# Mutational analysis of a minibinder against a heptose phosphate adenylyltransferase

The target is D-glycero-beta-D-manno-heptose 1-phosphate adenylyltransferase from Saprospiraceae.

Target sequence: MNPFFQKITKKVQDWSKAAKTVQKWQNNGLEVVFTNGCFDLVHFGHLAYLTEAAAQGQKLVLGLNSDASVARLKGAHRPIKDQKNRSYLLASLEMVDLVVLFEEDTPLELIQTIQPDVLVKGGDWSIEEIVGSALVLAKGGSVKSLTFVDGYSTTNLEQKIKKGGSLTNRVELKP

Starting binder: SKKQEEEDAKLIAKKKKAFLELLKNNPDLSEQKLIVKIFLEMEKEGLTGKRGRELLARLYPIMQRLKKKFKQ

Backbone model:
Amino acid sequence: MNPFFQKITKKVQDWSKAAKTVQKWQNNGLEVVFTNGCFDLVHFGHLAYLTEAAAQGQKLVLGLNSDASVARLKGAHRPIKDQKNRSYLLASLEMVDLVVLFEEDTPLELIQTIQPDVLVKGGDWSIEEIVGSALVLAKGGSVKSLTFVDGYSTTNLEQKIKKGGSLTNRVELKP
Amino acid sequence: SKKQEEEDAKLIAKKKKAFLELLKNNPDLSEQKLIVKIFLEMEKEGLTGKRGRELLARLYPIMQRLKKKFKQ
Repeated sequence: MNPFFQKITKKVQDWSKAAKTVQKWQNNGLEVVFTNGCFDLVHFGHLAYLTEAAAQGQKLVLGLNSDASVARLKGAHRPIKDQKNRSYLLASLEMVDLVVLFEEDTPLELIQTIQPDVLVKGGDWSIEEIVGSALVLAKGGSVKSLTFVDGYSTTNLEQKIKKGGSLTNRVELKP
Repeated sequence: SKKQEEEDAKLIAKKKKAFLELLKNNPDLSEQKLIVKIFLEMEKEGLTGKRGRELLARLYPIMQRLKKKFKQ
């Protein structure tokens, strides 16, 4: 049995198991960070973002939109990679400790289940606009918006691959 | 302390009233936006740290119930 694959598959959990894993971490004094997204074609910008999100605590839980959720949000031609592919790829990342799929249009119900200590969203969001902010704040947690410089969007990558050009590696990270 | 709880009860009542005014004046705003506006107001007033977090925790279910009743 491949020990690397076992480590990866153990990070992909359903809601019930994920809640137990998070509570075990929190009972051991570890701060748990939650972020969410589609993460269709993972690129350096996603890695930079997830690294910064993970730095906000000691364990990072990634809420991942299901294929159906992505299609409702981005159109029927998305996602390019199905949820099994996306979840296992993300679970292989060093800074990701748990990957949990959700079917809803927003991660609100998943956040209610996970009960994270730190809620992180990428972009210039006001705290009141971040889904789950009231819940996390009411539980004594914190909510953070991380500035993210995107030179590596899925669309940009697709265009560069079609042209045969090289990908830029510049990323501006803000805490 | 007994004095601290009396002050906290007055703060809860004040914020409950403020939330009701927000509901009346902002019928289309989401529950989350309305609740976070109160939480941000409390932070500006210095209701932070352990005491602040405990007050937020007490207010949250109250404001959820008020929003639910107001929409019905």

All structures here are predicted, and every binding outcome is computed from them rather than measured.

1. The first design combines K33→H and L40→K in binder helix 2, where K33 rests against target E128 and L40 grazes it. These mutations seem to leave predicted affinity lower, and the starting binder remains the parent. No reliable complex is modelled. Placing a charge at the formerly hydrophobic position 40 may disturb the binder, but the two effects cannot be separated.

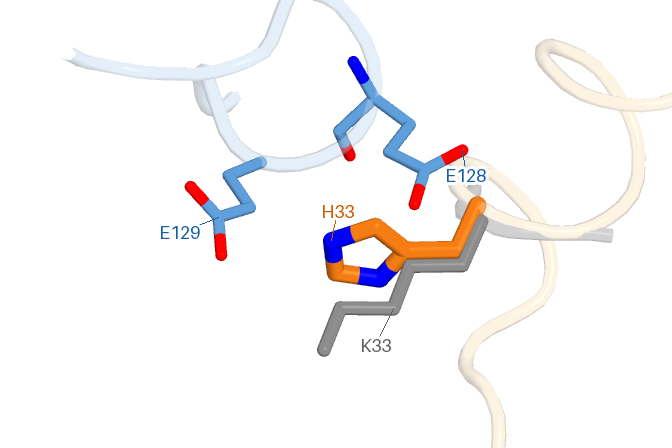
K33→H overlaid on the parent's pose near target E128 and E129, with the old side chain gray, the new one orange and target residues blue. The close-ups each come from a single predicted structure, whose polar contacts are dashed; the discussion ignores those that don't recur across predictions.

2. V36→L and K37→N also lie in helix 2. V36 nestles among target I127, E128, S133 and A134, while K37 only brushes E128. In this variant the predicted interaction is weakened, and the parent is kept. The binder finds no dependable position. Leucine may be too long for the valine's niche, and asparagine removes a positive charge near the glutamate.

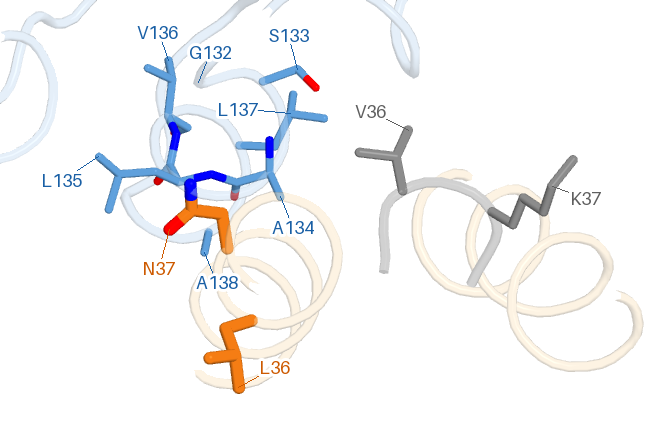
V36→L and K37→N overlaid on the parent's pose beside target G132 to A138.

3. K37→R is paired with L56→F in helix 3. K37 has only marginal contact with target E128, as does L56 with target L137 and A138. Predicted binding goes up sharply, and this design becomes the parent. R37 forms a salt bridge with E128, and F56 packs against L137 and A138. Binder R53 gains hydrogen bonds to the target backbone at L137 and G141, although binder Q32 and F39 lose some packing. Both larger side chains plausibly close gaps, and neither can be credited alone.

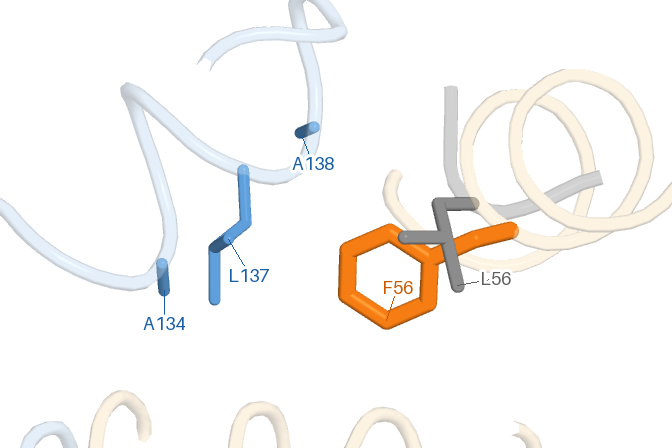
L56→F with target A134, L137 and A138.

4. Y60→F removes the hydroxyl from a helix 3 ring that lies on target A134 and A138. Put simply, the binder is predicted to stick about as tightly as before, so Y60 stays. F60 keeps both contacts and also reaches target L135, suggesting that the ring does the work on this nonpolar patch.

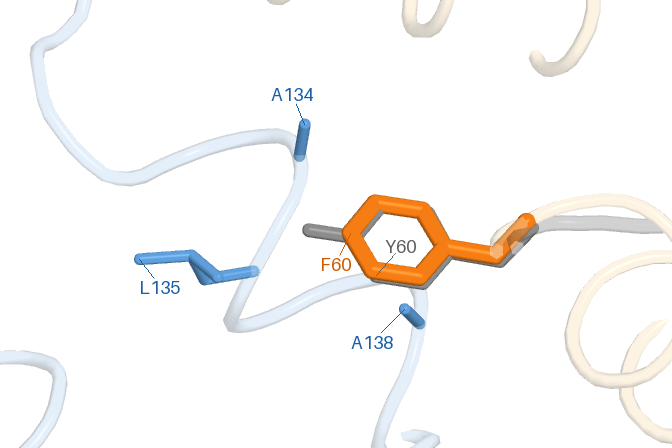
Y60→F with target A134, L135 and A138.

5. Q32→N shortens a helix 2 side chain that hydrogen-bonds to the target backbone at E128, I130, G132 and S133. In a word, the prediction is better, and N32 enters the parent. Asparagine bonds to the backbone at E128, I130, S133 and A134, while binder Y60 picks up target L135. The shorter amide probably fits the turn leading into the target helix with less flexibility to give up.

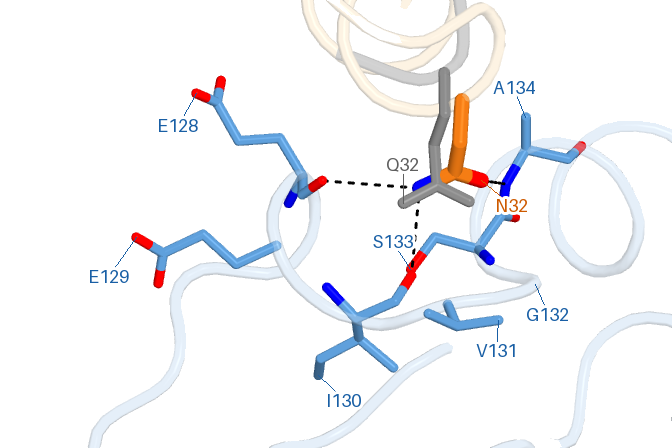
Q32→N with target E128 to A134.

6. K33→A trims the lysine lying against target E128. It would seem to leave predicted affinity about where it was, and the parent is unchanged. Alanine still touches E128, so the lysine's charge appears dispensable.

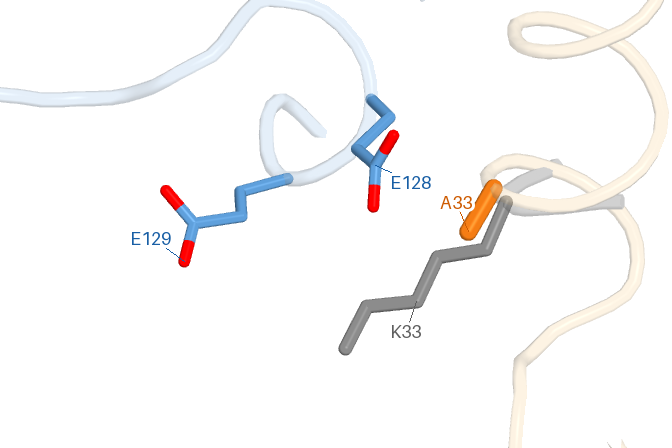
K33→A with target E128 and E129.

7. V36→I enlarges the residue between target I127 and A134. R53→V replaces the helix 3 arginine that bonds to the target backbone at L137, G140 and G141. The predicted interaction is greatly weakened, and neither mutation is retained. No trustworthy complex emerges. Valine's side chain cannot donate those hydrogen bonds, and isoleucine may crowd its site.

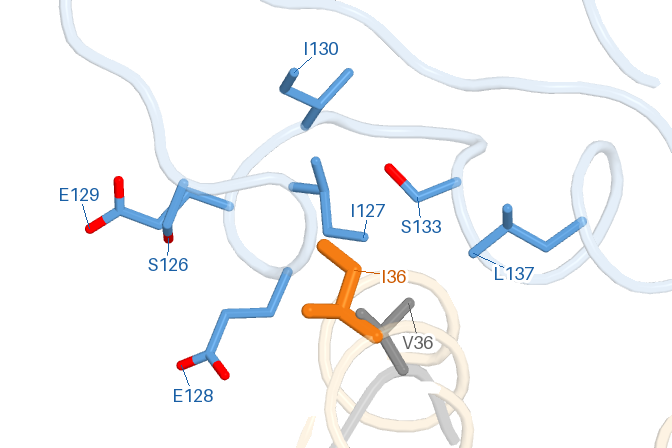
V36→I overlaid on the parent's pose among target S126 to I130, S133 and L137.

8. R37→I and F39→Q alter helix 2, where R37 pairs with target E128 and F39 leans on target L137. Predicted binding goes down steeply, so the parent stands. The binder's placement becomes uncertain. Isoleucine cannot form the salt bridge and glutamine is a poor partner for leucine, so either could be responsible.

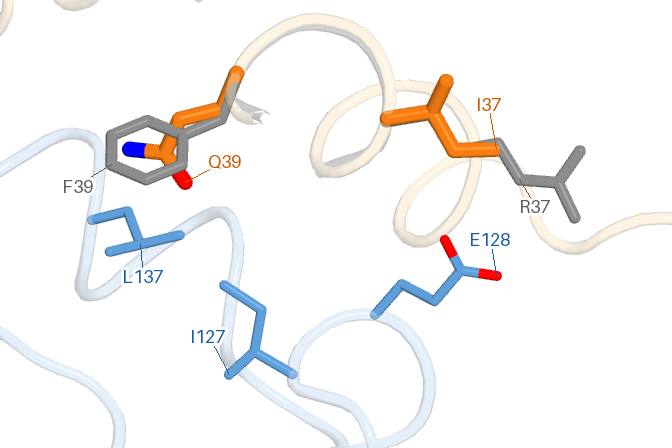
R37→I and F39→Q overlaid on the parent's pose with target I127, E128 and L137.

9. L66→A shrinks a helix 3 residue with no persistent target contact. The binder is expected to stick far less tightly, and L66 is kept. No reliable complex is obtained, which the interface contacts do not explain. The leucine may support the binder's own fold.

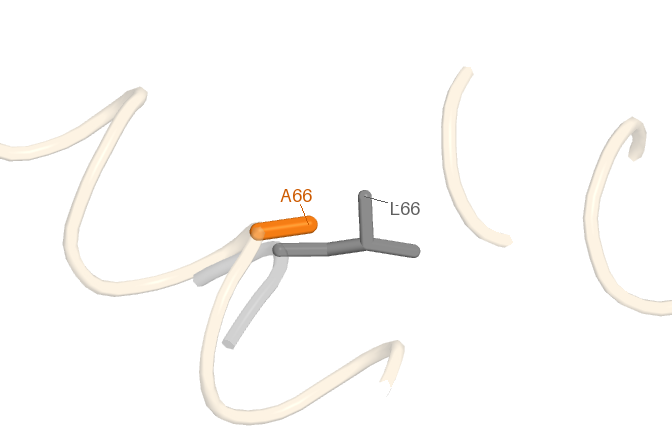
L66→A overlaid on the parent's pose, with no target residue near enough to draw.

10. I38→T changes a helix 2 residue that also lacks lasting contact with the target. The computed result is best summed up as neutral, and the parent keeps I38. Threonine likewise stays clear of the target, and its similar branched shape may explain the tolerance.

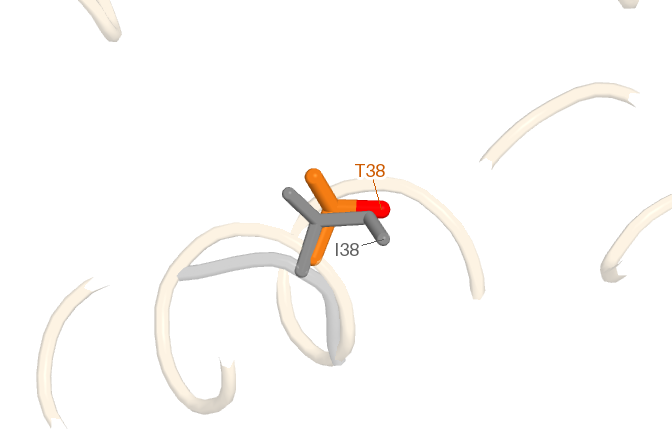
I38→T, with no target residue near enough to draw.

11. K33→R replaces the lysine beside target E128, and V36→N replaces the valine against target I127, E128, S133 and A134. The pair appears to leave predicted affinity much lower and is dropped. The model gives no convincing binding mode. Burying a polar amide in the valine's place is a plausible cause, though it is not tested alone.

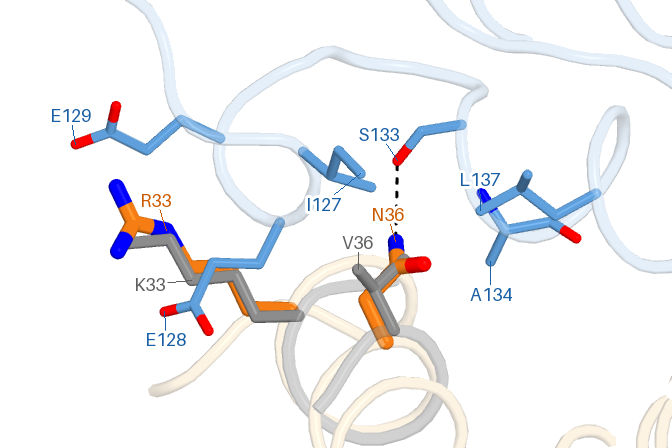
K33→R and V36→N with target I127 to E129, S133, A134 and L137.

12. This design combines N32→S, K33→R and R53→K. In the parent, N32 and R53 bond to the target backbone at opposite ends of the site, and K33 touches target E128. The predicted interaction is weakened severely, and the parent is retained. S32 merely grazes target A134, and K53 holds target G140 but loses the bonds to L137 and G141. R33 gains a salt bridge with E128, which apparently cannot offset the lost hydrogen bonds.

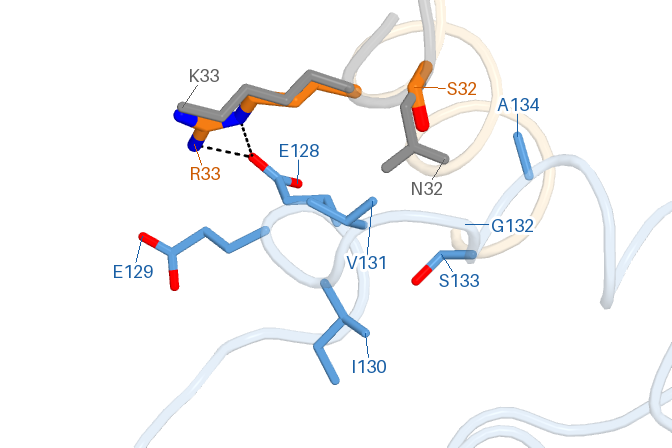
N32→S and K33→R with target E128 to A134.

13. V36→T adds a hydroxyl amid target I127, E128, S133 and A134, while F56→W enlarges the ring on target L137 and A138. Predicted binding goes down, and neither is adopted. T36 still packs against I127 and E128, and now hydrogen-bonds to S133 and the A134 backbone. W56 keeps L137 but trades A138 for target L167. The new bonds may not repay the cost of burying a hydroxyl, or the larger ring may fit less well.

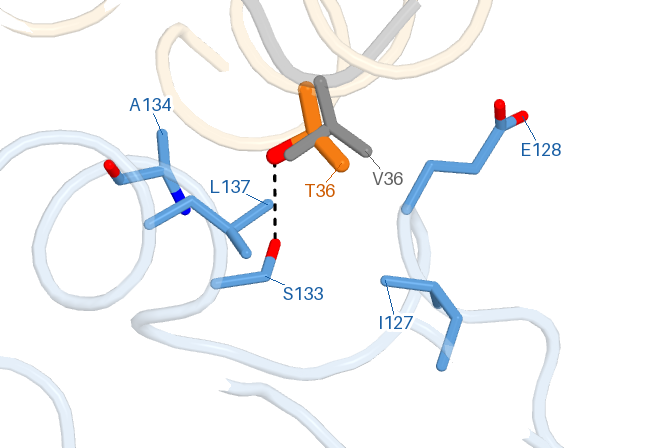
V36→T with target I127, E128, S133, A134 and L137.

14. K33→A, beside target E128, is combined with I62→K and K67→Y, helix 3 positions without sustained target contact. Put simply, this binder is predicted to stick more tightly, and it becomes the parent. A33 still touches E128, while K62 and Y67 stay off the target, so the contacts do not account for the gain. Because K33→A alone is neutral in design 6, the helix 3 mutations may contribute indirectly through the fold.

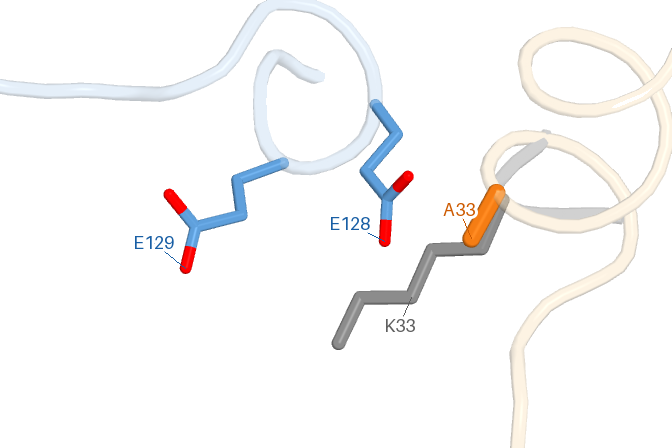
K33→A with target E128 and E129.

15. F39→W enlarges the ring against target L137, and R53→Y replaces the arginine bonded to the target backbone at L137, G140 and G141. The predicted outcome is much worse, and the parent stays. No credible complex forms. Tyrosine cannot match arginine's spread of hydrogen-bond donors, and tryptophan may be too bulky.

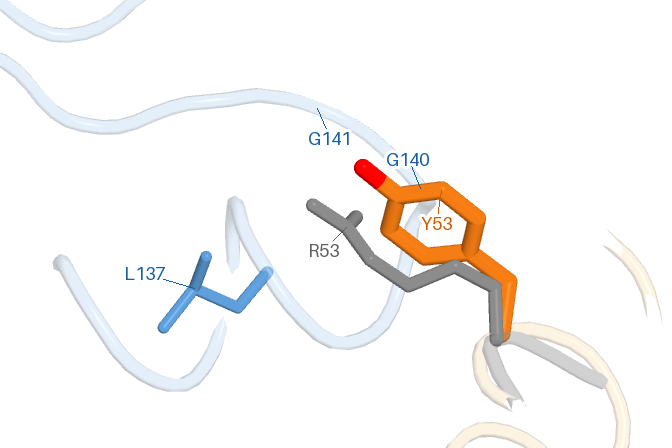
R53→Y overlaid on the parent's pose with target L137, G140 and G141.

16. N32→L substitutes a similarly sized nonpolar side chain for the amide bonded to target S133 and the surrounding backbone. It would seem to leave predicted affinity far lower, and N32 is kept. The binder has no well-defined position. With size nearly unchanged, the lost hydrogen bonding is the likely cause.

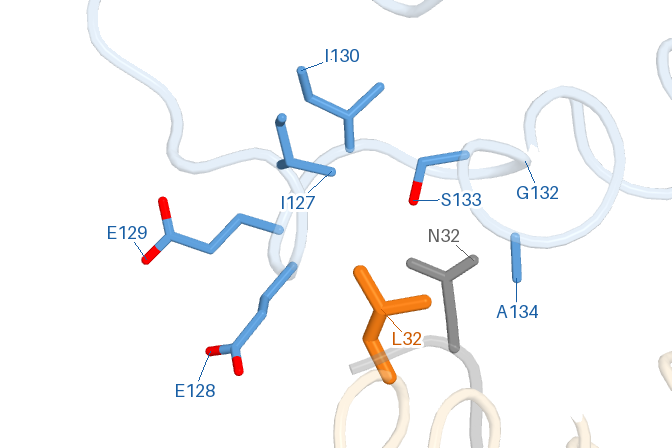
N32→L overlaid on the parent's pose with target I127 to I130 and G132 to A134.

Design 14 is the best overall, carrying Q32→N, K33→A, K37→R, L56→F, I62→K and K67→Y. Its interface is modelled with confidence, and it is predicted to bind far better than the starting binder.

Final binder: SKKQEEEDAKLIAKKKKAFLELLKNNPDLSENALIVRIFLEMEKEGLTGKRGRELFARLYPKMQRLYKKFKQ

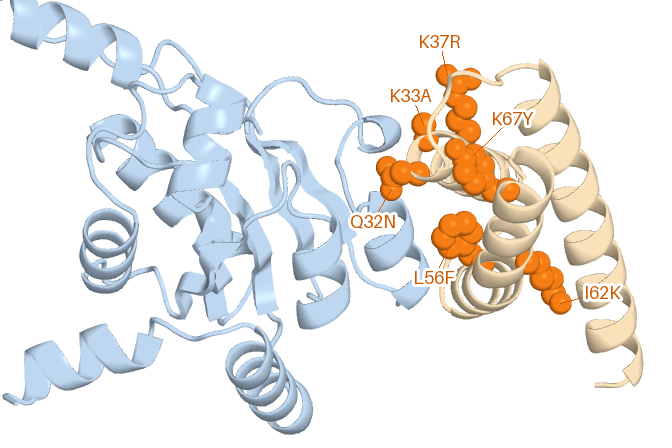
The final complex, with the target pale blue, the binder pale orange and side chains that differ from the start as orange spheres.

The predictions favor a nonpolar patch flanked by hydrogen bonds to the target backbone. At one end, binder position 32 prefers a short amide, asparagine, for the target turn from E128 to A134. At the other, R53 engages target L137, G140 and G141, and R37 adds a salt bridge to target E128. Between the ends, binder I35 and V36 sit against target A134, while the rings of F39, F56 and Y60 cover target A134, L135, L137 and A138. Position 60 accepts phenylalanine, position 33 needs no more than alanine, and position 38 tolerates threonine.

The clearest changes to avoid are a nonpolar residue at 32 and alanine in place of L66, even though the latter lies off the interface. Every design that replaces V36 or R53, swaps out R37 or F39, or introduces tryptophan is also predicted to bind less well, although each of these changes is tested only alongside others.